# Mutational analysis of a nanobody designed against YabP

The target was the sporulation protein YabP from a Clostridiales bacterium.

Target sequence: MEQNLNHGLKIEYGQGLTATAVTDVISFNDREVRVALNGGKRLHVFGENLKISGFNKQSGELRLSGFITAIKYLAQSVSAVKKLFK

Starting nanobody, numbered sequentially along the chain: QVQLVESGGGSVQAGGSLRLSCAASGSVSGILAAGWFRQAPGKEREGVAALNLVNDRTYYADSVKGRFTVSLDNAKNTVYLQMNSLKPEDTALYYCAASTILQAGLLRPKNYDYWGQGTQVTVSA

This is the structural model for those sequences.
């Protein structure tokens, strides 16, 4: 069964979030969850009292509970000096 | 609902081995954490070993590291605790536990919602 190729993110303030197109949970603790997405991108979720309340590897749906404080998609890290000289 | 049934307890001499089994039945597809706990008379229940079922990482109390191994057989919905080099201080009632929520503190009893009835392990000197 093919997974949904489109990543989606739904956040309910103070309650948690649902993410789609999640292929793996790389690391987890009560303040940070790091996940891999379909297509190789990474998503970092920051918060307080984070818990995983569901994960379906076939559908790619991940459910977190807790208070979400920040969300970060990994971008390639490049120095500003290198970027300016290219 | 989730039902957990432990087996494999018994009496052994110090230095011996036992393997505990915990068979899970019912609505098992939502379980995200499993653990083994123990309680000696007059003591609080303590975490022994646990398994993060999202990423398959294992966790152990310091007192059992290197001697005990937790493992999972997905086809049988069964969690095992292999206990080697047993000591008299390992004597306790051993419980299997499961949770549908993965949260920090996998060796904390309060983080688990489903419990087995316990199986006795007695280690004589």
């Amino acid at each position: 069964m093919e997974q949904n190729l489109n990543h989606g993110l739904k956040i309910e303030y103070g309650q948690g979030l649902t993410a789609t197109a999640v292929t793996d949970v790389i690391s987890f603790n009560d303040r940070e969850v790091r996940v891999a997405l379909n297509g190789g991108k990474r998503l970092h979720v920051f918060g307080e009292n984070l818990k995983i309340s569901g994960f379906n590897k076939q559908s790619g749906e991940l459910r977190l509970s807790g208070f979400i404080t920040a969300i970060k998609y990994l971008a390639q890290s490049v120095s500003a000096v290198k970027k300016l000289f290219k | 609902q989730v039902q957990l049934v432990e087996s494999g307890g018994g009496s052994v001499q110090a230095g011996g081995s036992l393997r505990l089994s915990c068979a899970a039945s019912g609505s098992v597809s939502g379980i995200l954490a499993a653990g083994w706990f123990r309680q000696a008379p007059g003591k609080e229940r303590e975490g022994v070993a646990a398994l993060n079922l999202v990423n398959d990482r294992t966790y152990y109390a310091d007192s059992v590291k290197g001697r005990f191994t937790v493992s999972l057989d997905n086809a049988k919905n069964t969690v095992y605790l292999q206990m080697n080099s047993l000591k008299p201080e390992d004597t306790a009632l051993y419980y299997c536990a499961a949770s549908t929520i993965l949260q920090a503190g996998l060796l904390r009893p309060k983080n688990y919602d489903y419990w087995g009835q316990g199986t006795q392990v007695t280690v004589s000197a």

All structures and binding outcomes below were computed rather than measured, with each design judged on its predicted interface.

## 1. Ala104Trp

The first step replaced the binder's Ala104, which lay in CDR3 against target Asp30, with tryptophan. Computed binding went up, and the variant became the running best. Trp104 kept the contact with Asp30 and also reached target Asn29, suggesting that its broad indole ring covered surface that a methyl group could not.

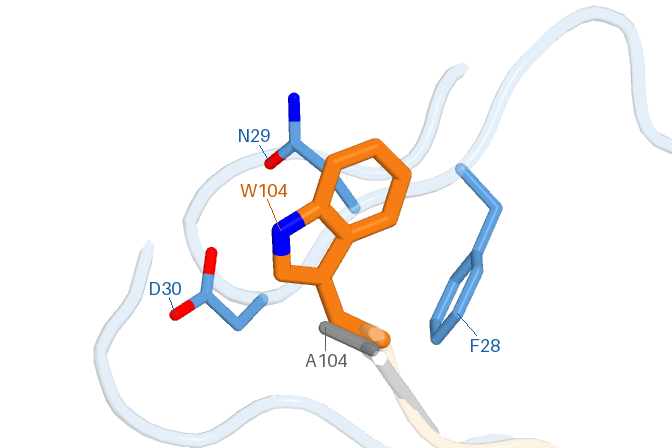
Ala104Trp is shown with the old side chain in gray, the new one in orange, and target Phe28, Asn29 and Asp30 in blue. Throughout, dashed lines are the polar contacts of just the one model drawn; some don't hold up in repeat predictions, and the text doesn't count them.

## 2. Asn55Leu

In CDR2, Asn55Leu removed an amide that hydrogen-bonded to the backbone of target Val25. The mutation was predicted to be beneficial and was carried forward. Leu55 lay along the target strand at Val25, Ile26 and Ser27, and this wider packing probably outweighed the lost bond.

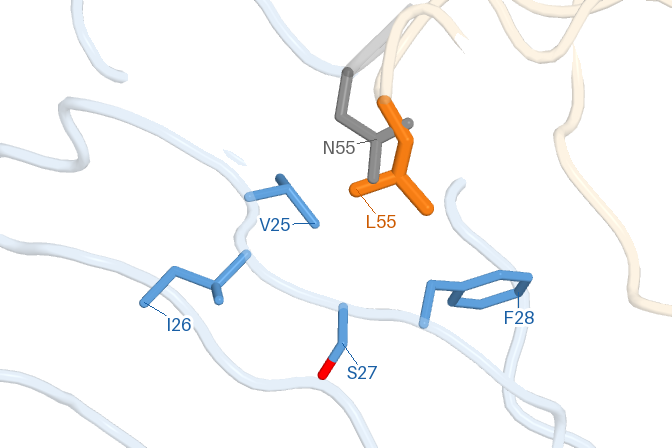
Asn55Leu is shown beside target Val25, Ile26, Ser27 and Phe28.

## 3. Gln103Gly

Gln103Gly removed a CDR3 side chain that both rested against target Lys51 and hydrogen-bonded to it. The variant ranked far worse than the running best and was discarded. Gly103 only grazed target Phe28 and Lys51. Lost packing and a more flexible loop may both have contributed.

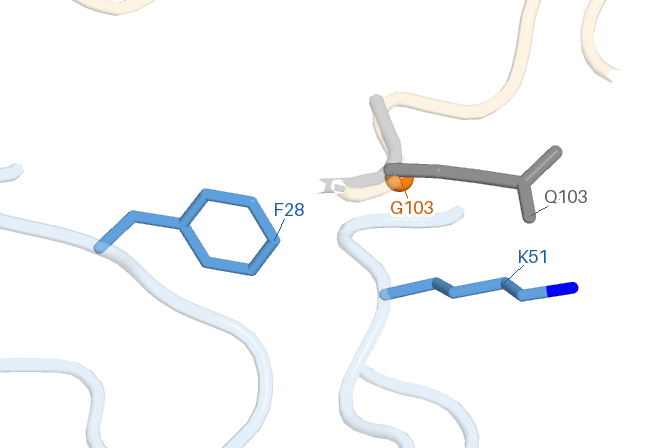
Gln103Gly is shown with target Phe28 and Lys51.

## 4. Ile101Val

Ile101, another CDR3 residue in contact with target Lys51, was shortened to valine. The change was predicted to be neutral and was not kept. Val101 touched target Lys51 and Ser53, while binder Gln103 lost its hydrogen bond to Lys51. Isoleucine's extra carbon appeared dispensable.

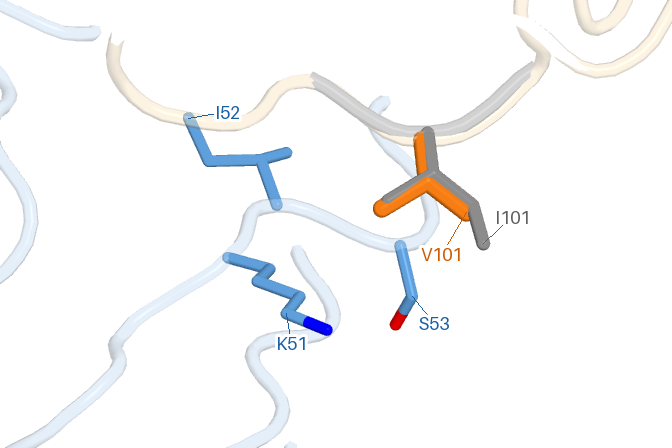
Ile101Val is shown against target Lys51, Ile52 and Ser53.

## 5. Ile101Leu

The same isoleucine, still resting on target Lys51, was next exchanged for leucine. This variant came out behind in the prediction, so Ile101 stayed. Leu101 reached target Lys51 and Ser53 just as valine had, so its partners did not explain the difference. Branching at the β-carbon, which isoleucine and valine share, may have helped keep the backbone extended beside the target strand.

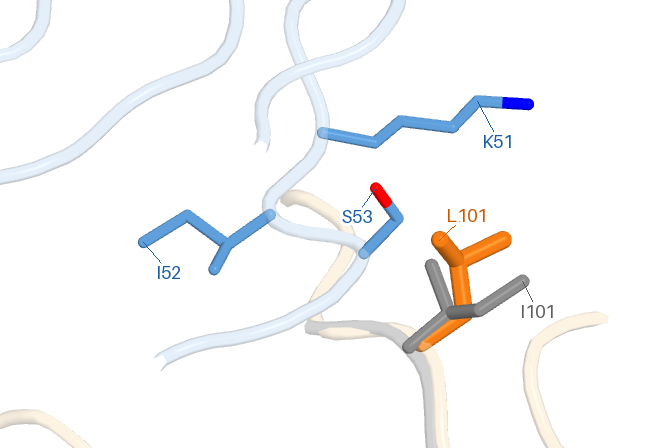
Ile101Leu is shown against target Lys51, Ile52 and Ser53.

## 6. Thr100Gln and Gln103Ser

Two CDR3 mutations were made together: Thr100Gln, where the threonine only brushed target Ile52 and Ser53, and Gln103Ser, where the glutamine packed and hydrogen-bonded with target Lys51. The pair was predicted to improve binding, and both entered the running best.

Gln100 made the same marginal contacts as threonine, while Ser103 stayed against Lys51 without the hydrogen bond. These contacts did not account for the gain, and neither mutation could be credited alone. The bond was evidently not essential in this setting, which suggested that glycine had lacked something else, such as packing or backbone restraint.

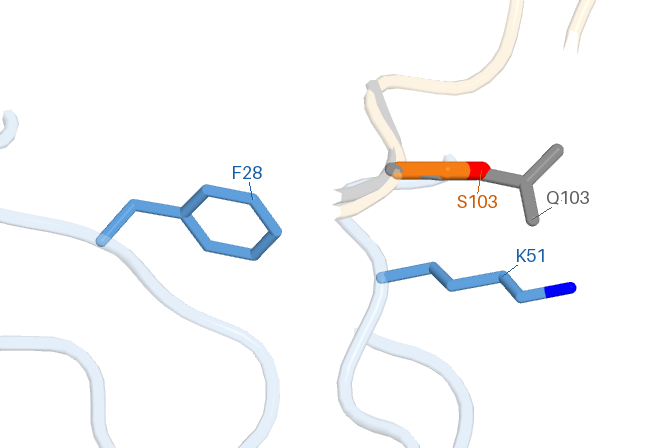
Gln103Ser is shown with target Phe28 and Lys51.

## 7. Ala33Gln

Ala33Gln enlarged a CDR1 residue that had no persistent contact with the target. Computed binding was essentially unchanged, and alanine was retained. Gln33 found no lasting partner either, which probably explained the lack of effect.

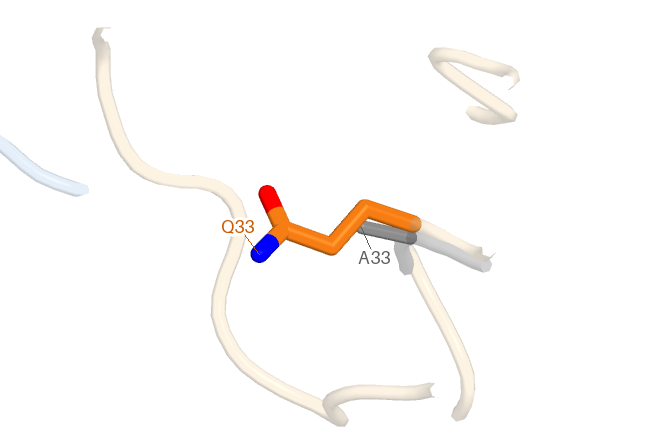
Ala33Gln is shown with no target residue near enough to draw.

## 8. Val54Tyr

Val54 in CDR2, which sat against the hydrophobic target residues Val25 and Phe55, was mutated to tyrosine. Computed binding went down sharply, and the mutation was rejected. The variant could not be placed reliably on the target, leaving its contacts unknown. A bulky phenol ring plausibly did not fit a space suited to valine.

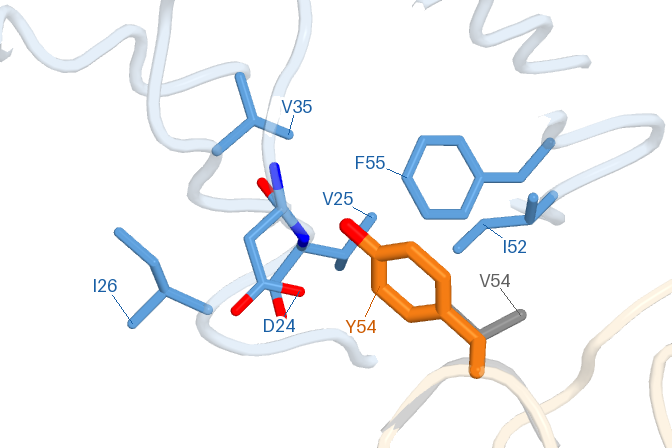
Val54Tyr is overlaid on the earlier design's pose, with target Asp24, Val25, Ile26, Val35, Ile52 and Phe55.

## 9. Ser29Asp

Ser29Asp introduced a negative charge in CDR1, where the serine did not consistently touch the target. The variant ranked level with the running best and was not adopted. The aspartate also stayed out of contact, so its charge presumably had little to act on.

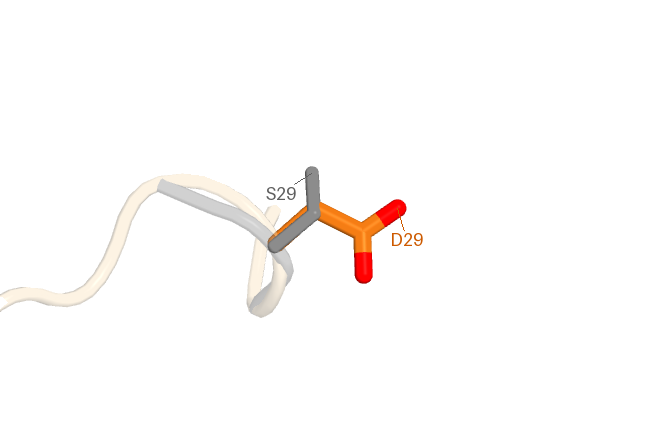
Ser29Asp is shown with no target residue within drawing range.

## 10. Leu55Arg

Binder Leu55, lying across target Val25, Ile26 and Ser27, was changed to arginine. The mutation was predicted to impair binding and was dropped. Arg55 kept those contacts and added a hydrogen bond to the backbone of Ile26, so the contacts alone did not explain the decline. One possibility was the cost of partly burying a charge without a countercharge.

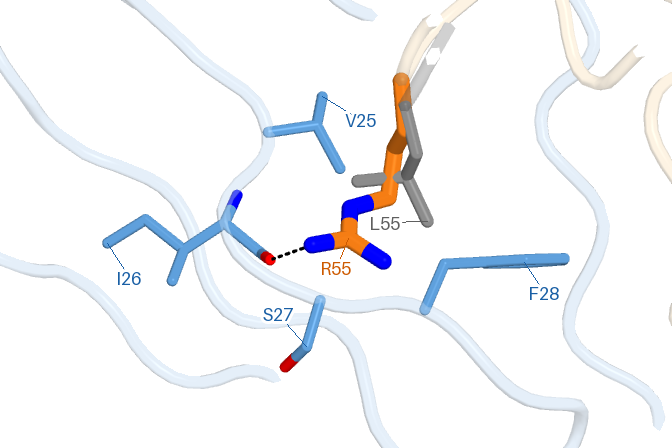
Leu55Arg is shown beside target Val25, Ile26, Ser27 and Phe28.

## 11. Ile101Val

Ile101Val was tried again at the contact with target Lys51, now in a binder carrying Gln100 and Ser103. The two designs came out about even in the prediction, and isoleucine remained. Val101 touched target Lys51 and Ser53, and the smaller β-branched residue again seemed an adequate substitute.

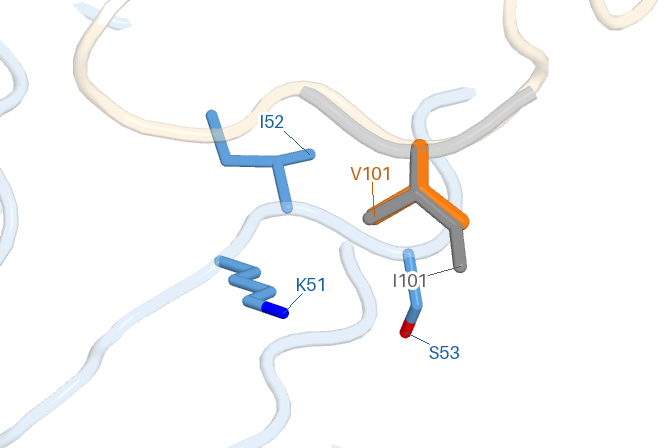
Ile101Val is shown with target Lys51, Ile52 and Ser53.

## 12. Ile101Leu

Ile101Leu was likewise repeated in the newer background, where the isoleucine leaned on target Lys51. It ranked worse and was set aside. Leu101 contacted target Lys51 and Ser53, and binder Leu32 also gained contact with Ser53. The added contacts did not explain the result, which was consistent with a preference for β-branching.

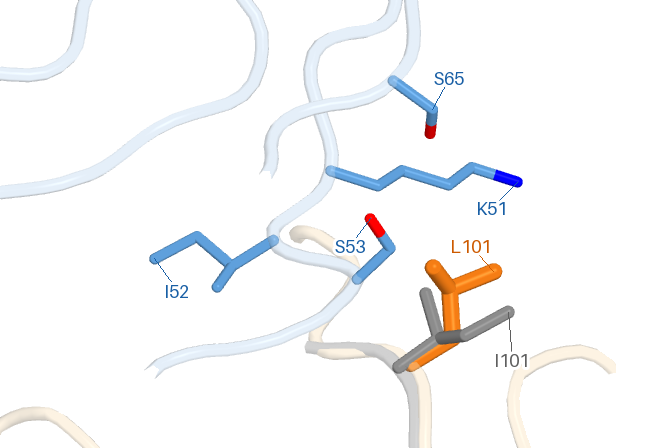
Ile101Leu is shown with target Lys51, Ile52, Ser53 and Ser65.

## 13. Leu102Ile

Leu102 in CDR3 nestled against target Phe28 and Ile52 and formed a main-chain hydrogen bond with the backbone of Ile52. Its mutation to isoleucine was predicted to be strongly deleterious and was not kept.

Ile102 preserved all these interactions. In addition, binder Val54 reached target Ile52, and binder Asp56 formed a salt bridge with target Lys57. Nothing in these contacts accounted for so large a loss, although moving the branch nearer the backbone may have spoiled a close hydrophobic fit.

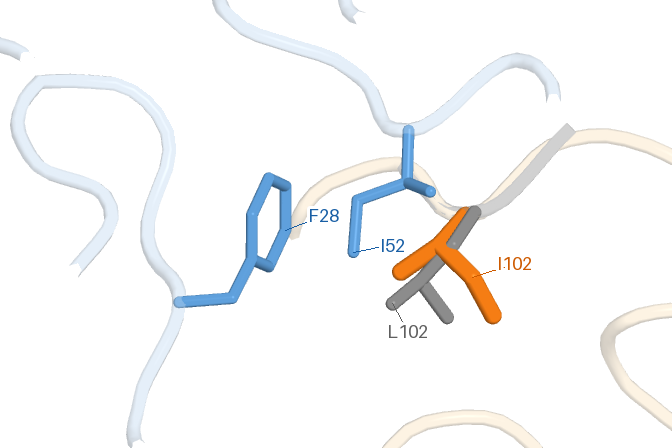
Leu102Ile is shown against target Phe28 and Ile52.

## 14. Leu55Gln

Leu55Gln put a neutral amide where the binder's leucine covered target Val25, Ile26 and Ser27. Computed binding held roughly steady, and leucine stayed. Gln55 packed only against Val25 but hydrogen-bonded to the backbones of Val25 and Ile26. Binder Val54 gained contact with target Ile52, and binder Asp56 formed a salt bridge with target Lys57. Polar interactions seemed to offset the reduced packing, perhaps because glutamine reached further than asparagine without carrying arginine's charge.

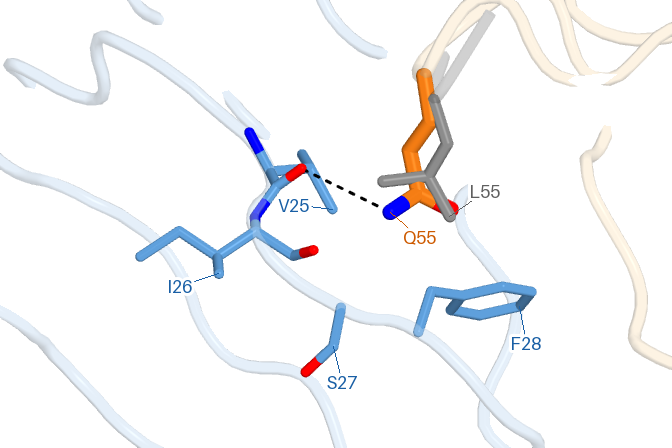
Leu55Gln is shown beside target Val25, Ile26, Ser27 and Phe28.

## 15. Ile101Tyr

Ile101Tyr placed an aromatic ring at the CDR3 position that rested on target Lys51. Computed binding went down, leaving the running best unchanged. Tyr101 lay against target Ser53 instead of Lys51. Like leucine, it lacked a β-branch, and losing the lysine contact may have added to the cost.

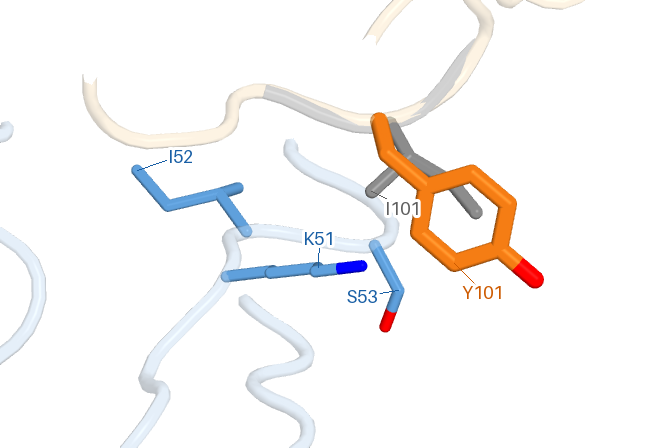
Ile101Tyr is shown with target Lys51, Ile52 and Ser53.

## 16. Leu102Phe

Binder Leu102, seated against target Phe28 and Ile52 and backbone-bonded to the latter, was enlarged to phenylalanine. The variant came out far behind in the prediction and was discarded. No dependable model of the complex emerged, so crowding by the rigid ring was only a plausible explanation.

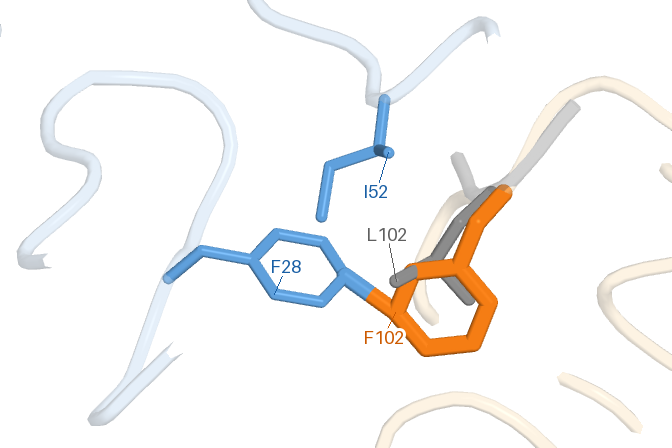
Leu102Phe is shown with target Phe28 and Ile52.

## 17. Ser103Asp

Ser103Asp introduced a carboxylate where the binder's serine touched target Lys51. The variant ranked far worse, and serine was retained. Asp103 stayed against Lys51 and even formed a salt bridge with it, so the contacts gave no reason for the drop. Stripping water from the carboxylate may have cost more than the ion pair returned.

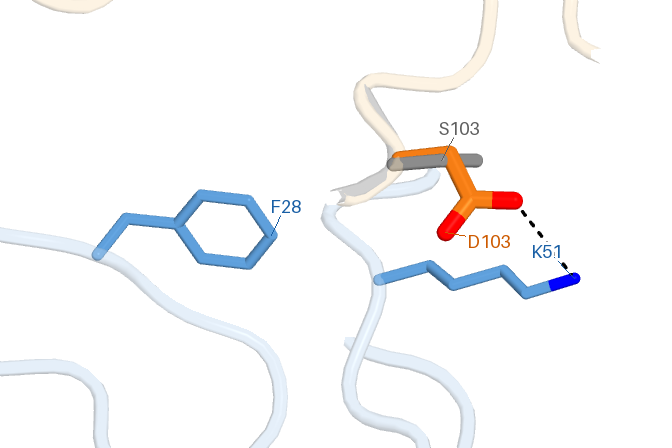
Ser103Asp is shown with target Phe28 and Lys51.

## 18. Ile101Val and Lys110Ser

This step combined Ile101Val, at the contact with target Lys51, with Lys110Ser, at a CDR3 position lacking any stable target contact. The pair was predicted to be neutral, and neither was carried forward. Val101 again met target Lys51 and Ser53, while Ser110 stayed unengaged. Since valine alone had been neutral, the binder's Lys110 probably contributed little.

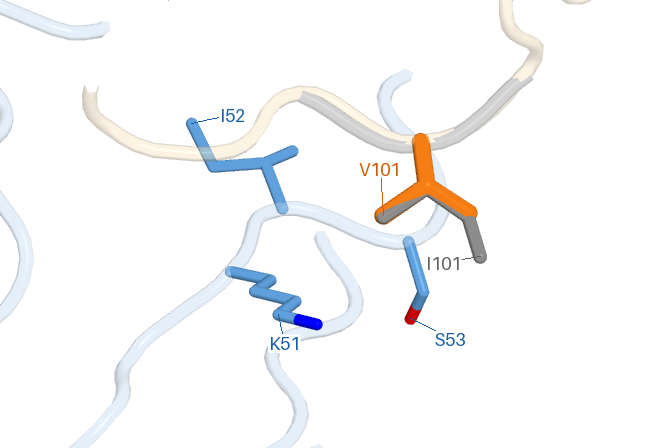
Ile101Val is shown beside target Lys51, Ile52 and Ser53.

## 19. Leu102Met

Leu102Met substituted an unbranched chain for the leucine held against target Phe28 and Ile52. It was predicted to impair binding, though less severely than isoleucine or phenylalanine, and was not adopted. Met102 kept both contacts and the backbone hydrogen bond. Binder Val54 gained contact with target Ile52, while binder Leu32 lost contact with target Gly54. Flexible methionine may have adapted to the site without matching leucine's shape.

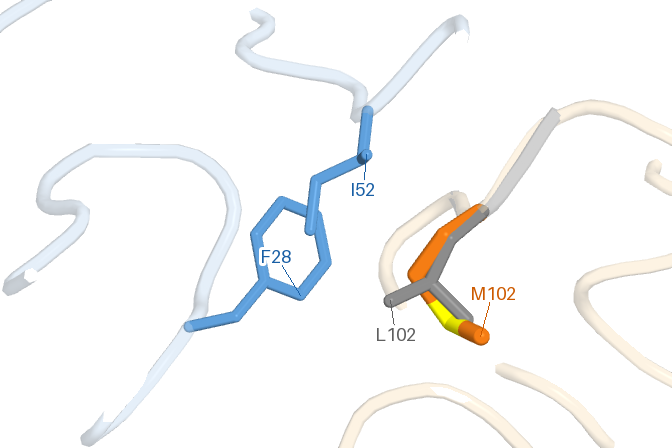
Leu102Met is shown against target Phe28 and Ile52.

## The final design and the target's preferences

The best design overall arose at step 6 and carried Asn55Leu, Thr100Gln, Gln103Ser and Ala104Trp. It ranked far better than the starting nanobody, and its interface was predicted with confidence.

Final sequence: QVQLVESGGGSVQAGGSLRLSCAASGSVSGILAAGWFRQAPGKEREGVAALNLVLDRTYYADSVKGRFTVSLDNAKNTVYLQMNSLKPEDTALYYCAASQILSWGLLRPKNYDYWGQGTQVTVSA

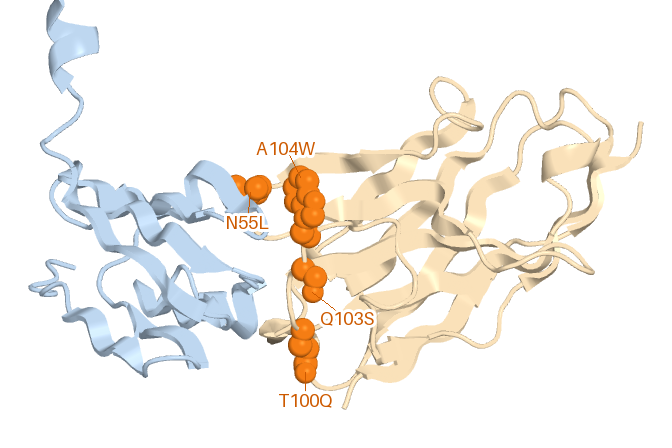
The final complex is shown with the target in pale blue, the binder in pale orange and the side chains that differ from the start as orange spheres.

The predictions favored a binder that covered two target segments, Val25 to Asp30 and Lys51 to Phe55, with well-fitted, mostly hydrophobic side chains. In CDR3, Leu102 bridged target Phe28 and Ile52, bonded to the target backbone and outranked every replacement tried. Around it, the predictions favored β-branched isoleucine or valine at 101, tryptophan at 104 over target Asn29 and Asp30, and an uncharged polar residue at 103 against target Lys51, best as serine together with Gln100.

In CDR2, they favored compact valine at 54 against target Val25 and Phe55, and leucine or glutamine at 55. Leu32 in CDR1 contacted target Ile52 and Gly54 but was never varied, while the mutations at binder positions 29, 33 and 110 made little difference.

The predictions disfavored the aromatic residues tried at binder positions 54, 101 and 102, along with leucine at 101, isoleucine or methionine at 102, and glycine at 103. They also disfavored arginine at 55 and aspartate at 103, even though each of these charged residues made a new polar contact.